The starting design is an antibody Fv against a DUF2442 domain-containing protein from Tepidiphilus.

Target sequence: MEITEESFIQAQQRMEELRQRGHAICAHYDPAKNRIVIGLNTGMEISFPPDRVPGLGDATAEELAAIEISPSGLGLHWPRRDVDLFLPAVLQGEFGSRTALIHG

Starting design: VH: EVKLVESGGGLVQPGGSLSLSCAASGFTFSDYRMTWVRQPPGKALEWLALIRDKDRDYTTEYSASVKGRFTISRDNSQSILYLQMNALRAEDSATYYCTRPLRFMHASAYWGQGTTLTVSS VL: DIQMTQSPASLSVSVGETVTITCRATKNISYYLAWYQQKQGRSPQLLVYAAILLEDGVPSRFSGSGSGTQFSLRINSLQSEDFGNYYCQHASSKSMTFGGGTKLEIK

Folding the sequences together gives this model.
Amino acid sequence: MEITEESFIQAQQRMEELRQRGHAICAHYDPAKNRIVIGLNTGMEISFPPDRVPGLGDATAEELAAIEISPSGLGLHWPRRDVDLFLPAVLQGEFGSRTALIHG
Amino acid sequence: EVKLVESGGGLVQPGGSLSLSCAASGFTFSDYRMTWVRQPPGKALEWLALIRDKDRDYTTEYSASVKGRFTISRDNSQSILYLQMNALRAEDSATYYCTRPLRFMHASAYWGQGTTLTVSS
Amino acid sequence: DIQMTQSPASLSVSVGETVTITCRATKNISYYLAWYQQKQGRSPQLLVYAAILLEDGVPSRFSGSGSGTQFSLRINSLQSEDFGNYYCQHASSKSMTFGGGTKLEIK
């Protein structure tokens, strides 16, 4: 048993534990309701208004509709606004500081 | 496979100018944002500037310490990152690193070996 | 402007000990924090991103924790190769401010 193999296994398990608690499998913007909608691996769907996410409150519907999901499903990215959202934080009700995100 | 190599460091008098370059290989250069970070001898790391990828139209950001004096730019056809430094001061003496951040959460996963600038007074 | 404050500035410890280094942001930065290791005469290496996620190839004895304004890097069972300097960084799309660093020395 090598330390390198054990380290890799433990790192994979930590990421998978976060993914199992909830990761995005789909995402879209609902312009009629003005809500960002995220479908989770758990079968749940969460939604929130764009102004809860620093950097998105004044975004156009076109900008909001362009959403990328990271390979792990733990990250959401709005390329037109260069805004990142870390999903585990959102699942705990934390959307980040406007100052930290707006600084970009 | 990813490789970043800085060059262009040297000795400059206060008030002088110098351009650094960073040759990038092993990845599609235009798809990645790039940064410059410096470290004075025996001191902490200091971020200087970033330039974004193609999808963000290569827009730039600067730290307050160098804004107006330094200019980050890129040649995407040659895969070269640049830092133009004007009005140099003694406190600009440092090792300068180019870095490539992750696409998610922007931490710098790849670093060059650095090039050293000395501004003698 | 966001400033990052690390503590302690230096630490003298023995191989096998557990070490915790802390980083404080002047404003809430959520999970937008990275940790780096820099050995003498070498370029920095990424250890942790998103405050809690280990970069590929980093030993599991390293772990990151925290969010918001308070962050920690822990090294369990310190190895001889772990001595050097450690930096936290606010890593966002518009700003990449480093902390002042922590020097980890062998006792």

Structures and binding outcomes here all come from computation, not measurement. HC and LC mark the binder's heavy and light chains, each numbered sequentially, and unmarked residues belong to the target.

The Fv sits across the target's strands. HC Arg33, Arg52 and Arg56 form salt bridges with Asp82, and HC His106 and LC Tyr32 hydrogen-bond to Asp84. HC Phe104 and LC Tyr31, Ala50 and Ile52 surround Phe86. Each trial is compared with the parent sequence, the best design up to that point.

## Trial 1: LC Tyr31Gln/Lys94Arg

LC Tyr31 in CDR-L1 rests on Phe86 and Ala89, while LC Lys94 in CDR-L3 has no steady contact. If the binder takes on both substitutions, its engagement will likely be impaired. No reliable pose emerges. Losing the ring against Phe86 is a plausible cause, though neither change is isolated.

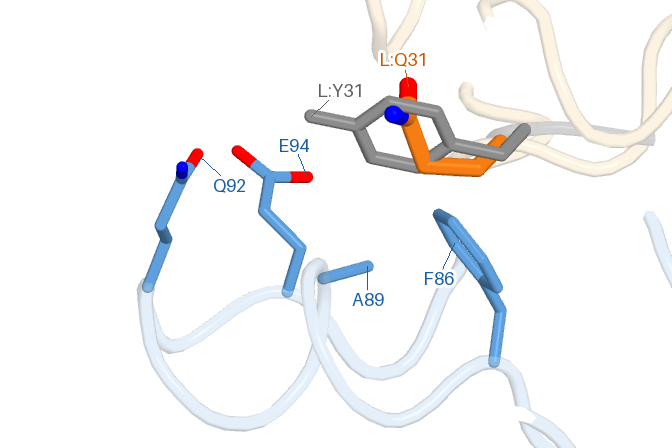
LC Tyr31Gln with Phe86, Ala89, Gln92 and Glu94 (old side chain gray, new orange, target blue). Only one of the repeated predictions is pictured each time, with dashes for its possible hydrogen bonds; the discussion ignores those that don't recur across predictions.

## Trial 2: HC Asp55Tyr/LC Ser93Ala

HC Asp55 in CDR-H2 makes no lasting contact, and LC Ser93 in CDR-L3 hydrogen-bonds to the Asp82 backbone. The predicted verdict is strongly favorable, and this becomes the parent sequence. HC Tyr55 lies on Pro79 and LC Ala93 against Asp82, while HC Arg56 and Arg103 gain hydrogen bonds to Arg80 and His77. Aromatic rings pack well on proline, but either substitution could be responsible.

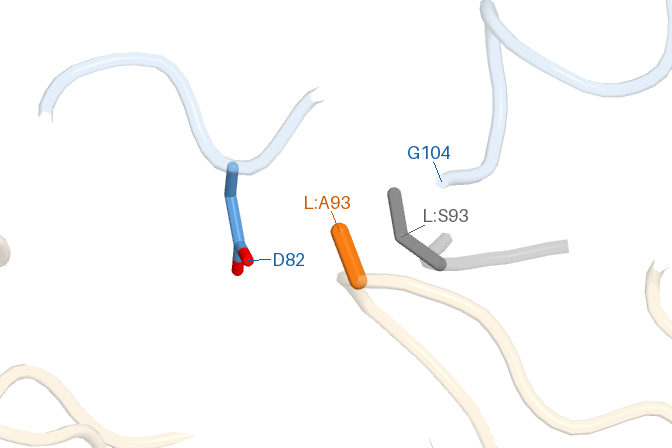
LC Ser93Ala with Asp82 and Gly104.

## Trial 3: HC Arg56Met

HC Arg56 in CDR-H2 now hydrogen-bonds to the Arg80 backbone and leans on Arg80 and Asp82. In the model, the mutant looks like an improvement, and it is carried forward. HC Met56 packs against Arg81 and Asp82, although LC Tyr32 stops packing on Asp84. A flexible, uncharged chain may suit a loop that already carries two arginines.

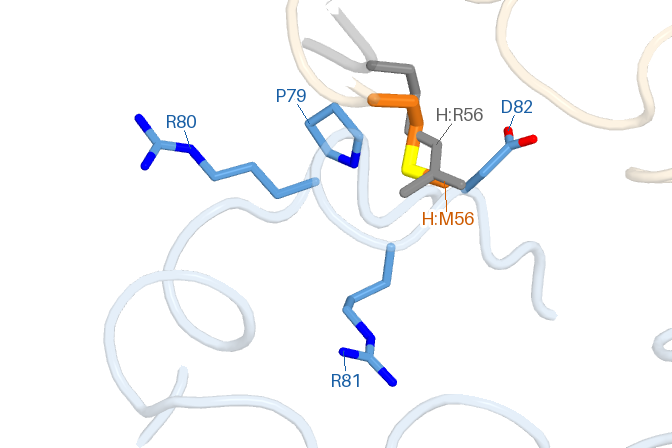
HC Arg56Met with Pro79, Arg80, Arg81 and Asp82.

## Trial 4: LC Leu53Ile/Leu54Arg

In CDR-L2, LC Leu53 touches Met15, Leu74 and Phe86, and LC Leu54 grazes Met15. With these substitutions, engagement is predicted to suffer, so the parent sequence stays. LC Ile53 keeps only Phe86, and LC Arg54 lands near Arg19. Thinner packing and charge repulsion could both contribute.

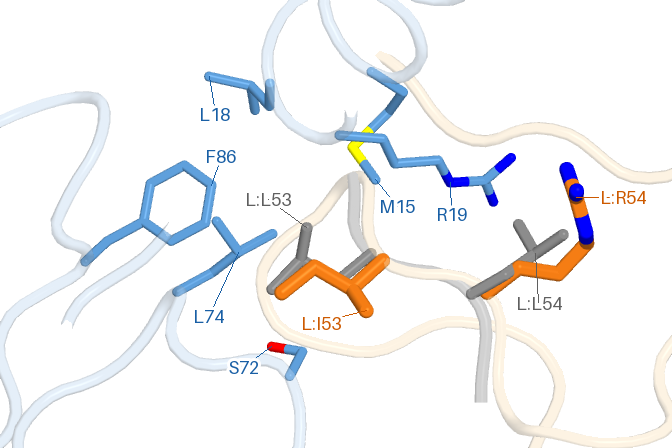
LC Leu53Ile/Leu54Arg with Met15, Leu18, Arg19, Ser72, Leu74 and Phe86.

## Trial 5: HC Met56Arg/His106Tyr

HC Met56 sits against Arg81 and Asp82, and HC His106 in CDR-H3 hydrogen-bonds to Asp84. The computed verdict is strongly unfavorable. HC Arg56 regains the Arg80 backbone, and HC Tyr106 bonds to Asp82 instead of Asp84. Undoing trial 3 probably explains part of the drop, and the bulkier tyrosine may add to it.

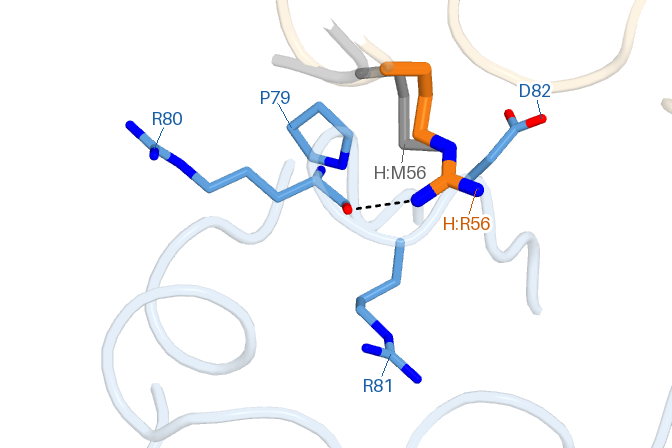
HC Met56Arg with Pro79, Arg80, Arg81 and Asp82.

## Trial 6: HC Met56Asp/LC Tyr31Asn

HC Met56 contacts Arg81 and Asp82, while LC Tyr31 covers Phe86 and Ala89. As modelled, this mutant is a long step backward. It finds no dependable pose. Aspartate could repel Asp82, and asparagine offers Phe86 little surface, but the two effects cannot be separated.

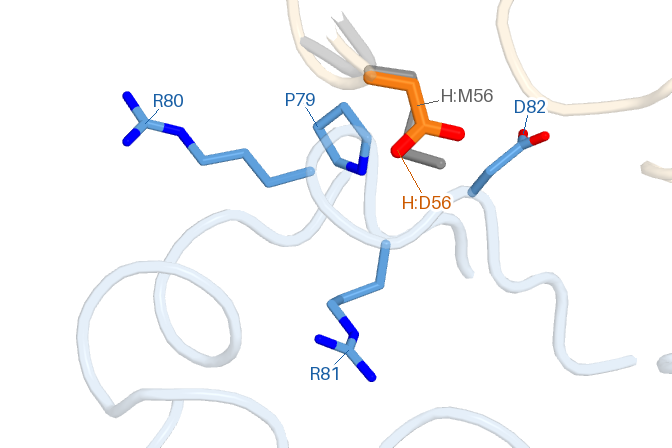
HC Met56Asp, overlaid on the parent sequence's pose, with Pro79, Arg80, Arg81 and Asp82.

## Trial 7: HC Arg33Lys

HC Arg33 in CDR-H1 forms a salt bridge with Asp82. If the binder takes on lysine, its engagement will likely be preserved, and the parent sequence is kept. HC Lys33 makes the same bridge, suggesting that either positive side chain serves.

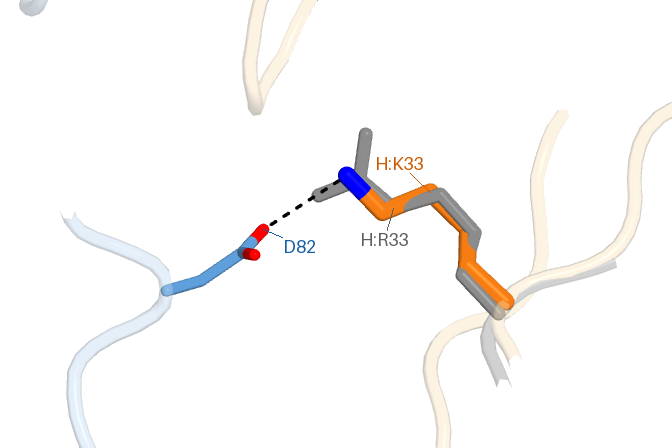
HC Arg33Lys with Asp82.

## Trial 8: LC Tyr32Gln

LC Tyr32 in CDR-L1 hydrogen-bonds to the Asp84 backbone and touches Ala100. The predicted verdict is neutral, and the substitution is not adopted. LC Gln32 has no stable contact, but the LC Asn28 backbone gains a hydrogen bond to Ser97, which may compensate.

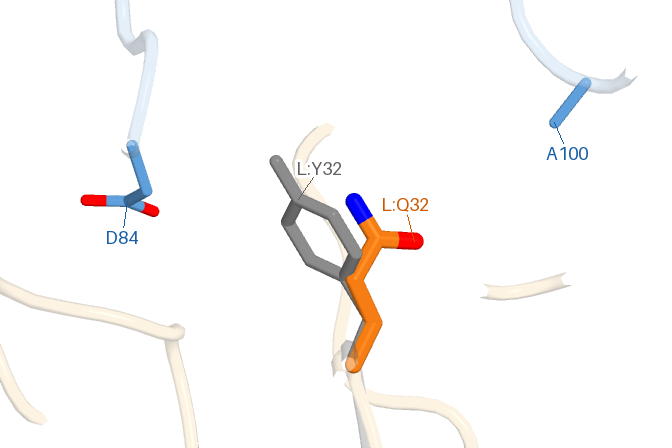
LC Tyr32Gln with Asp84 and Ala100.

## Trial 9: LC Ser95Gly

LC Ser95 in CDR-L3 only brushes His103 and Gly104. The modelled mutant looks like a wash, so the parent sequence stands. LC Gly95 loses that touch, while LC Asn28 settles against Ser97. The serine apparently contributes little.

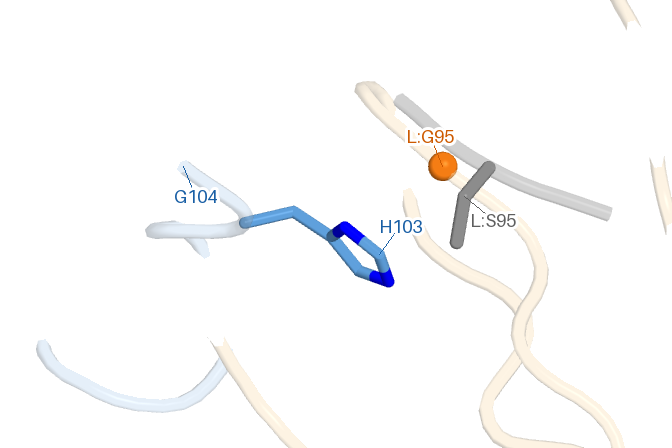
LC Ser95Gly with His103 and Gly104.

## Trial 10: LC Ile29Tyr

LC Ile29 in CDR-L1 makes slight contact with Ala100. With tyrosine here, engagement is expected to weaken. The ring finds no steady partner, HC Phe104 loses Leu85, and LC Lys27 loses Thr99. The isoleucine may support its loop's shape in a way the larger ring cannot.

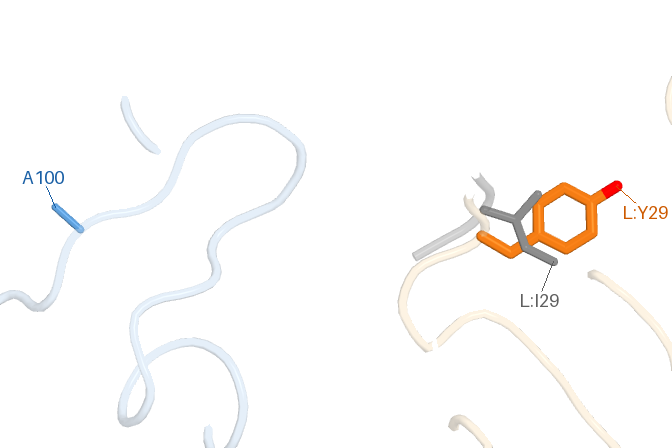
LC Ile29Tyr with Ala100.

## Trial 11: LC Tyr31Asn/Leu53Val

LC Tyr31 and Leu53 both press on Phe86, the former also reaching Ala89 and the latter Met15 and Leu74. The computed verdict is heavily against the pair. LC Asn31 scarcely reaches Phe86, and LC Val53 keeps only Met15. The pose shifts, breaking the HC Arg52 bridge to Asp82 and the LC Tyr32 bond to Asp84. Shrinking two neighbors of Phe86 probably loosens a central anchor.

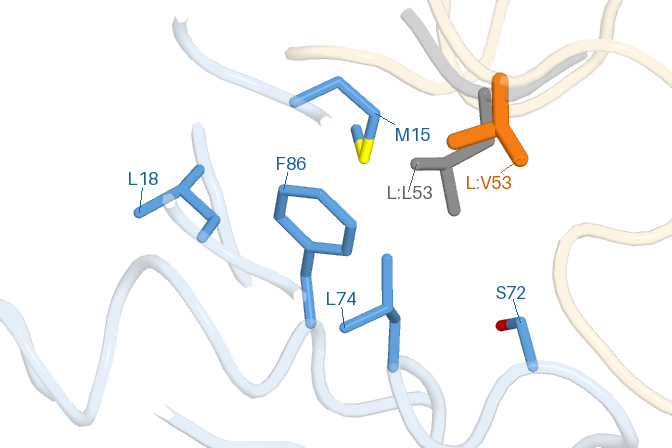
LC Leu53Val with Met15, Leu18, Ser72, Leu74 and Phe86.

## Trial 12: LC Tyr31Ile

This time LC Tyr31, lying on Phe86 and Ala89, changes alone. The prediction is a step backward. LC Ile31 touches Phe86 and Leu101, but the Fv moves, and HC Arg52 and His106 lose their bonds to Asp82 and Asp84. Hydrophobicity alone seems insufficient: the flat ring may set the pose, consistent with the glutamine and asparagine variants.

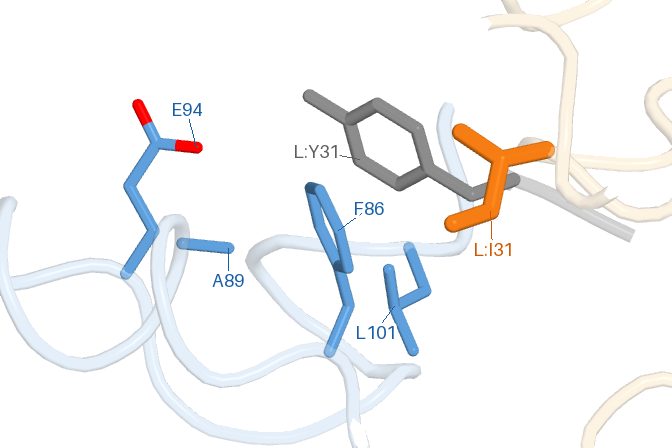
LC Tyr31Ile with Phe86, Ala89, Glu94 and Leu101.

## Trial 13: HC Phe104Val

HC Phe104 in CDR-H3 spans Ser70, Gly75, Asp84, Leu85 and Phe86. If the binder takes on valine, its engagement will likely be severely impaired. HC Val104 touches Ser70, Gly75 and His77 but no longer reaches the Asp84 to Phe86 stretch. It is probably too short to fill the space beside Gly75, which has no side chain.

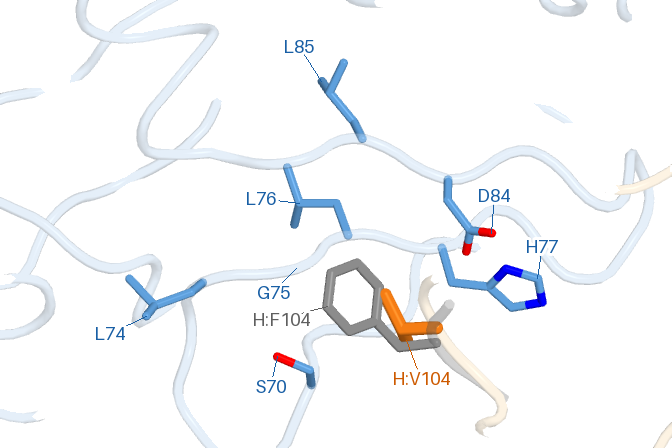
HC Phe104Val with Ser70, Leu74, Gly75, Leu76, His77, Asp84 and Leu85.

## Trial 14: LC Asn28Tyr

LC Asn28 in CDR-L1 skims Ser97, Thr99 and Ala100. The predicted verdict is neutral, leaving the parent sequence in place. LC Tyr28 rests on Ser97 and Arg98, and LC Ser30 meets Gly96. Extra contact along this polar edge seems to bring little.

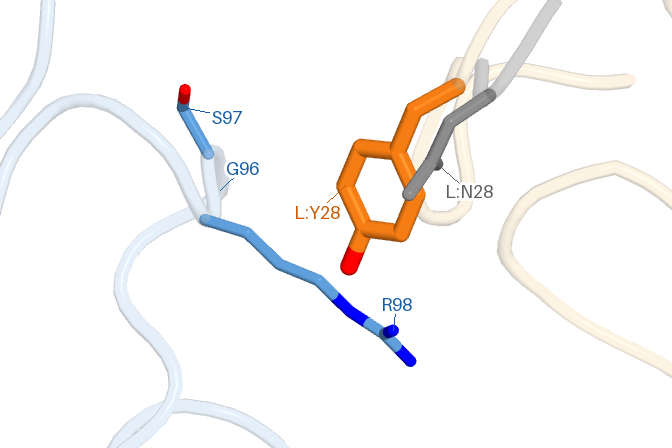
LC Asn28Tyr with Gly96, Ser97 and Arg98.

## Trial 15: LC Lys94Leu

In the parent sequence, LC Lys94 lies against Gly104. The modelled mutant looks like an improvement and is kept. LC Leu94 packs on Leu101 and Ile102, and HC Phe104 adds Leu76, though HC His106 loses its bond to Asp84. Leucine probably matches these nonpolar side chains better than a charged lysine does.

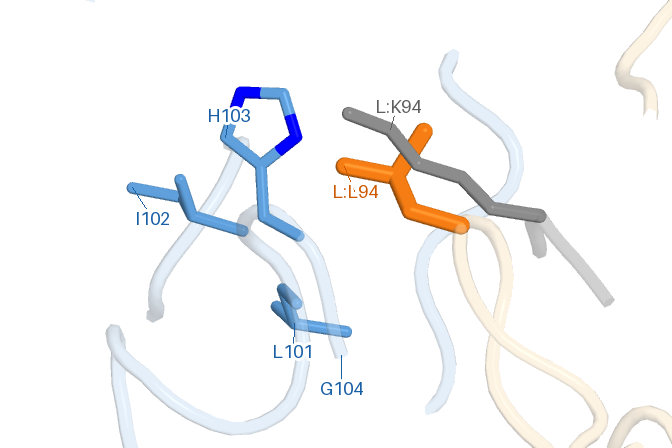
LC Lys94Leu with Leu101, Ile102, His103 and Gly104.

## The final design

The best design carries HC Asp55Tyr/Arg56Met and LC Ser93Ala/Lys94Leu. It is predicted to bind far better than the start, with a confidently modelled interface.

Final sequence: VH: EVKLVESGGGLVQPGGSLSLSCAASGFTFSDYRMTWVRQPPGKALEWLALIRDKYMDYTTEYSASVKGRFTISRDNSQSILYLQMNALRAEDSATYYCTRPLRFMHASAYWGQGTTLTVSS VL: DIQMTQSPASLSVSVGETVTITCRATKNISYYLAWYQQKQGRSPQLLVYAAILLEDGVPSRFSGSGSGTQFSLRINSLQSEDFGNYYCQHASALSMTFGGGTKLEIK

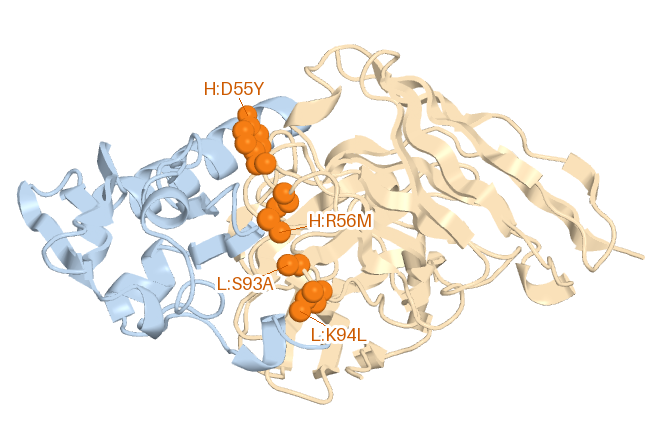
The final complex, with the target pale blue, the binder pale orange and substituted side chains as orange spheres.

## What the target wants

The predictions favor aromatic rings at HC 104 and LC 31, around Phe86 and its neighboring strands, probably helped by leucine at LC 53. Asp82 pairs with positive charges at HC 33, where arginine or lysine serves, and at HC 52. Methionine is preferred to arginine at HC 56, and leucine to lysine at LC 94. Tyrosine at HC 55 and alanine at LC 93 are supported only as a pair. LC 28, 32 and 95 tolerate the substitutions tried.

The predictions argue against smaller side chains around Phe86 and a bulky ring at LC 29. Less certainly, since these come from paired substitutions, they disfavor tyrosine at HC 106, negative charge at HC 56 near Asp82, and positive charge at LC 54 near Arg19.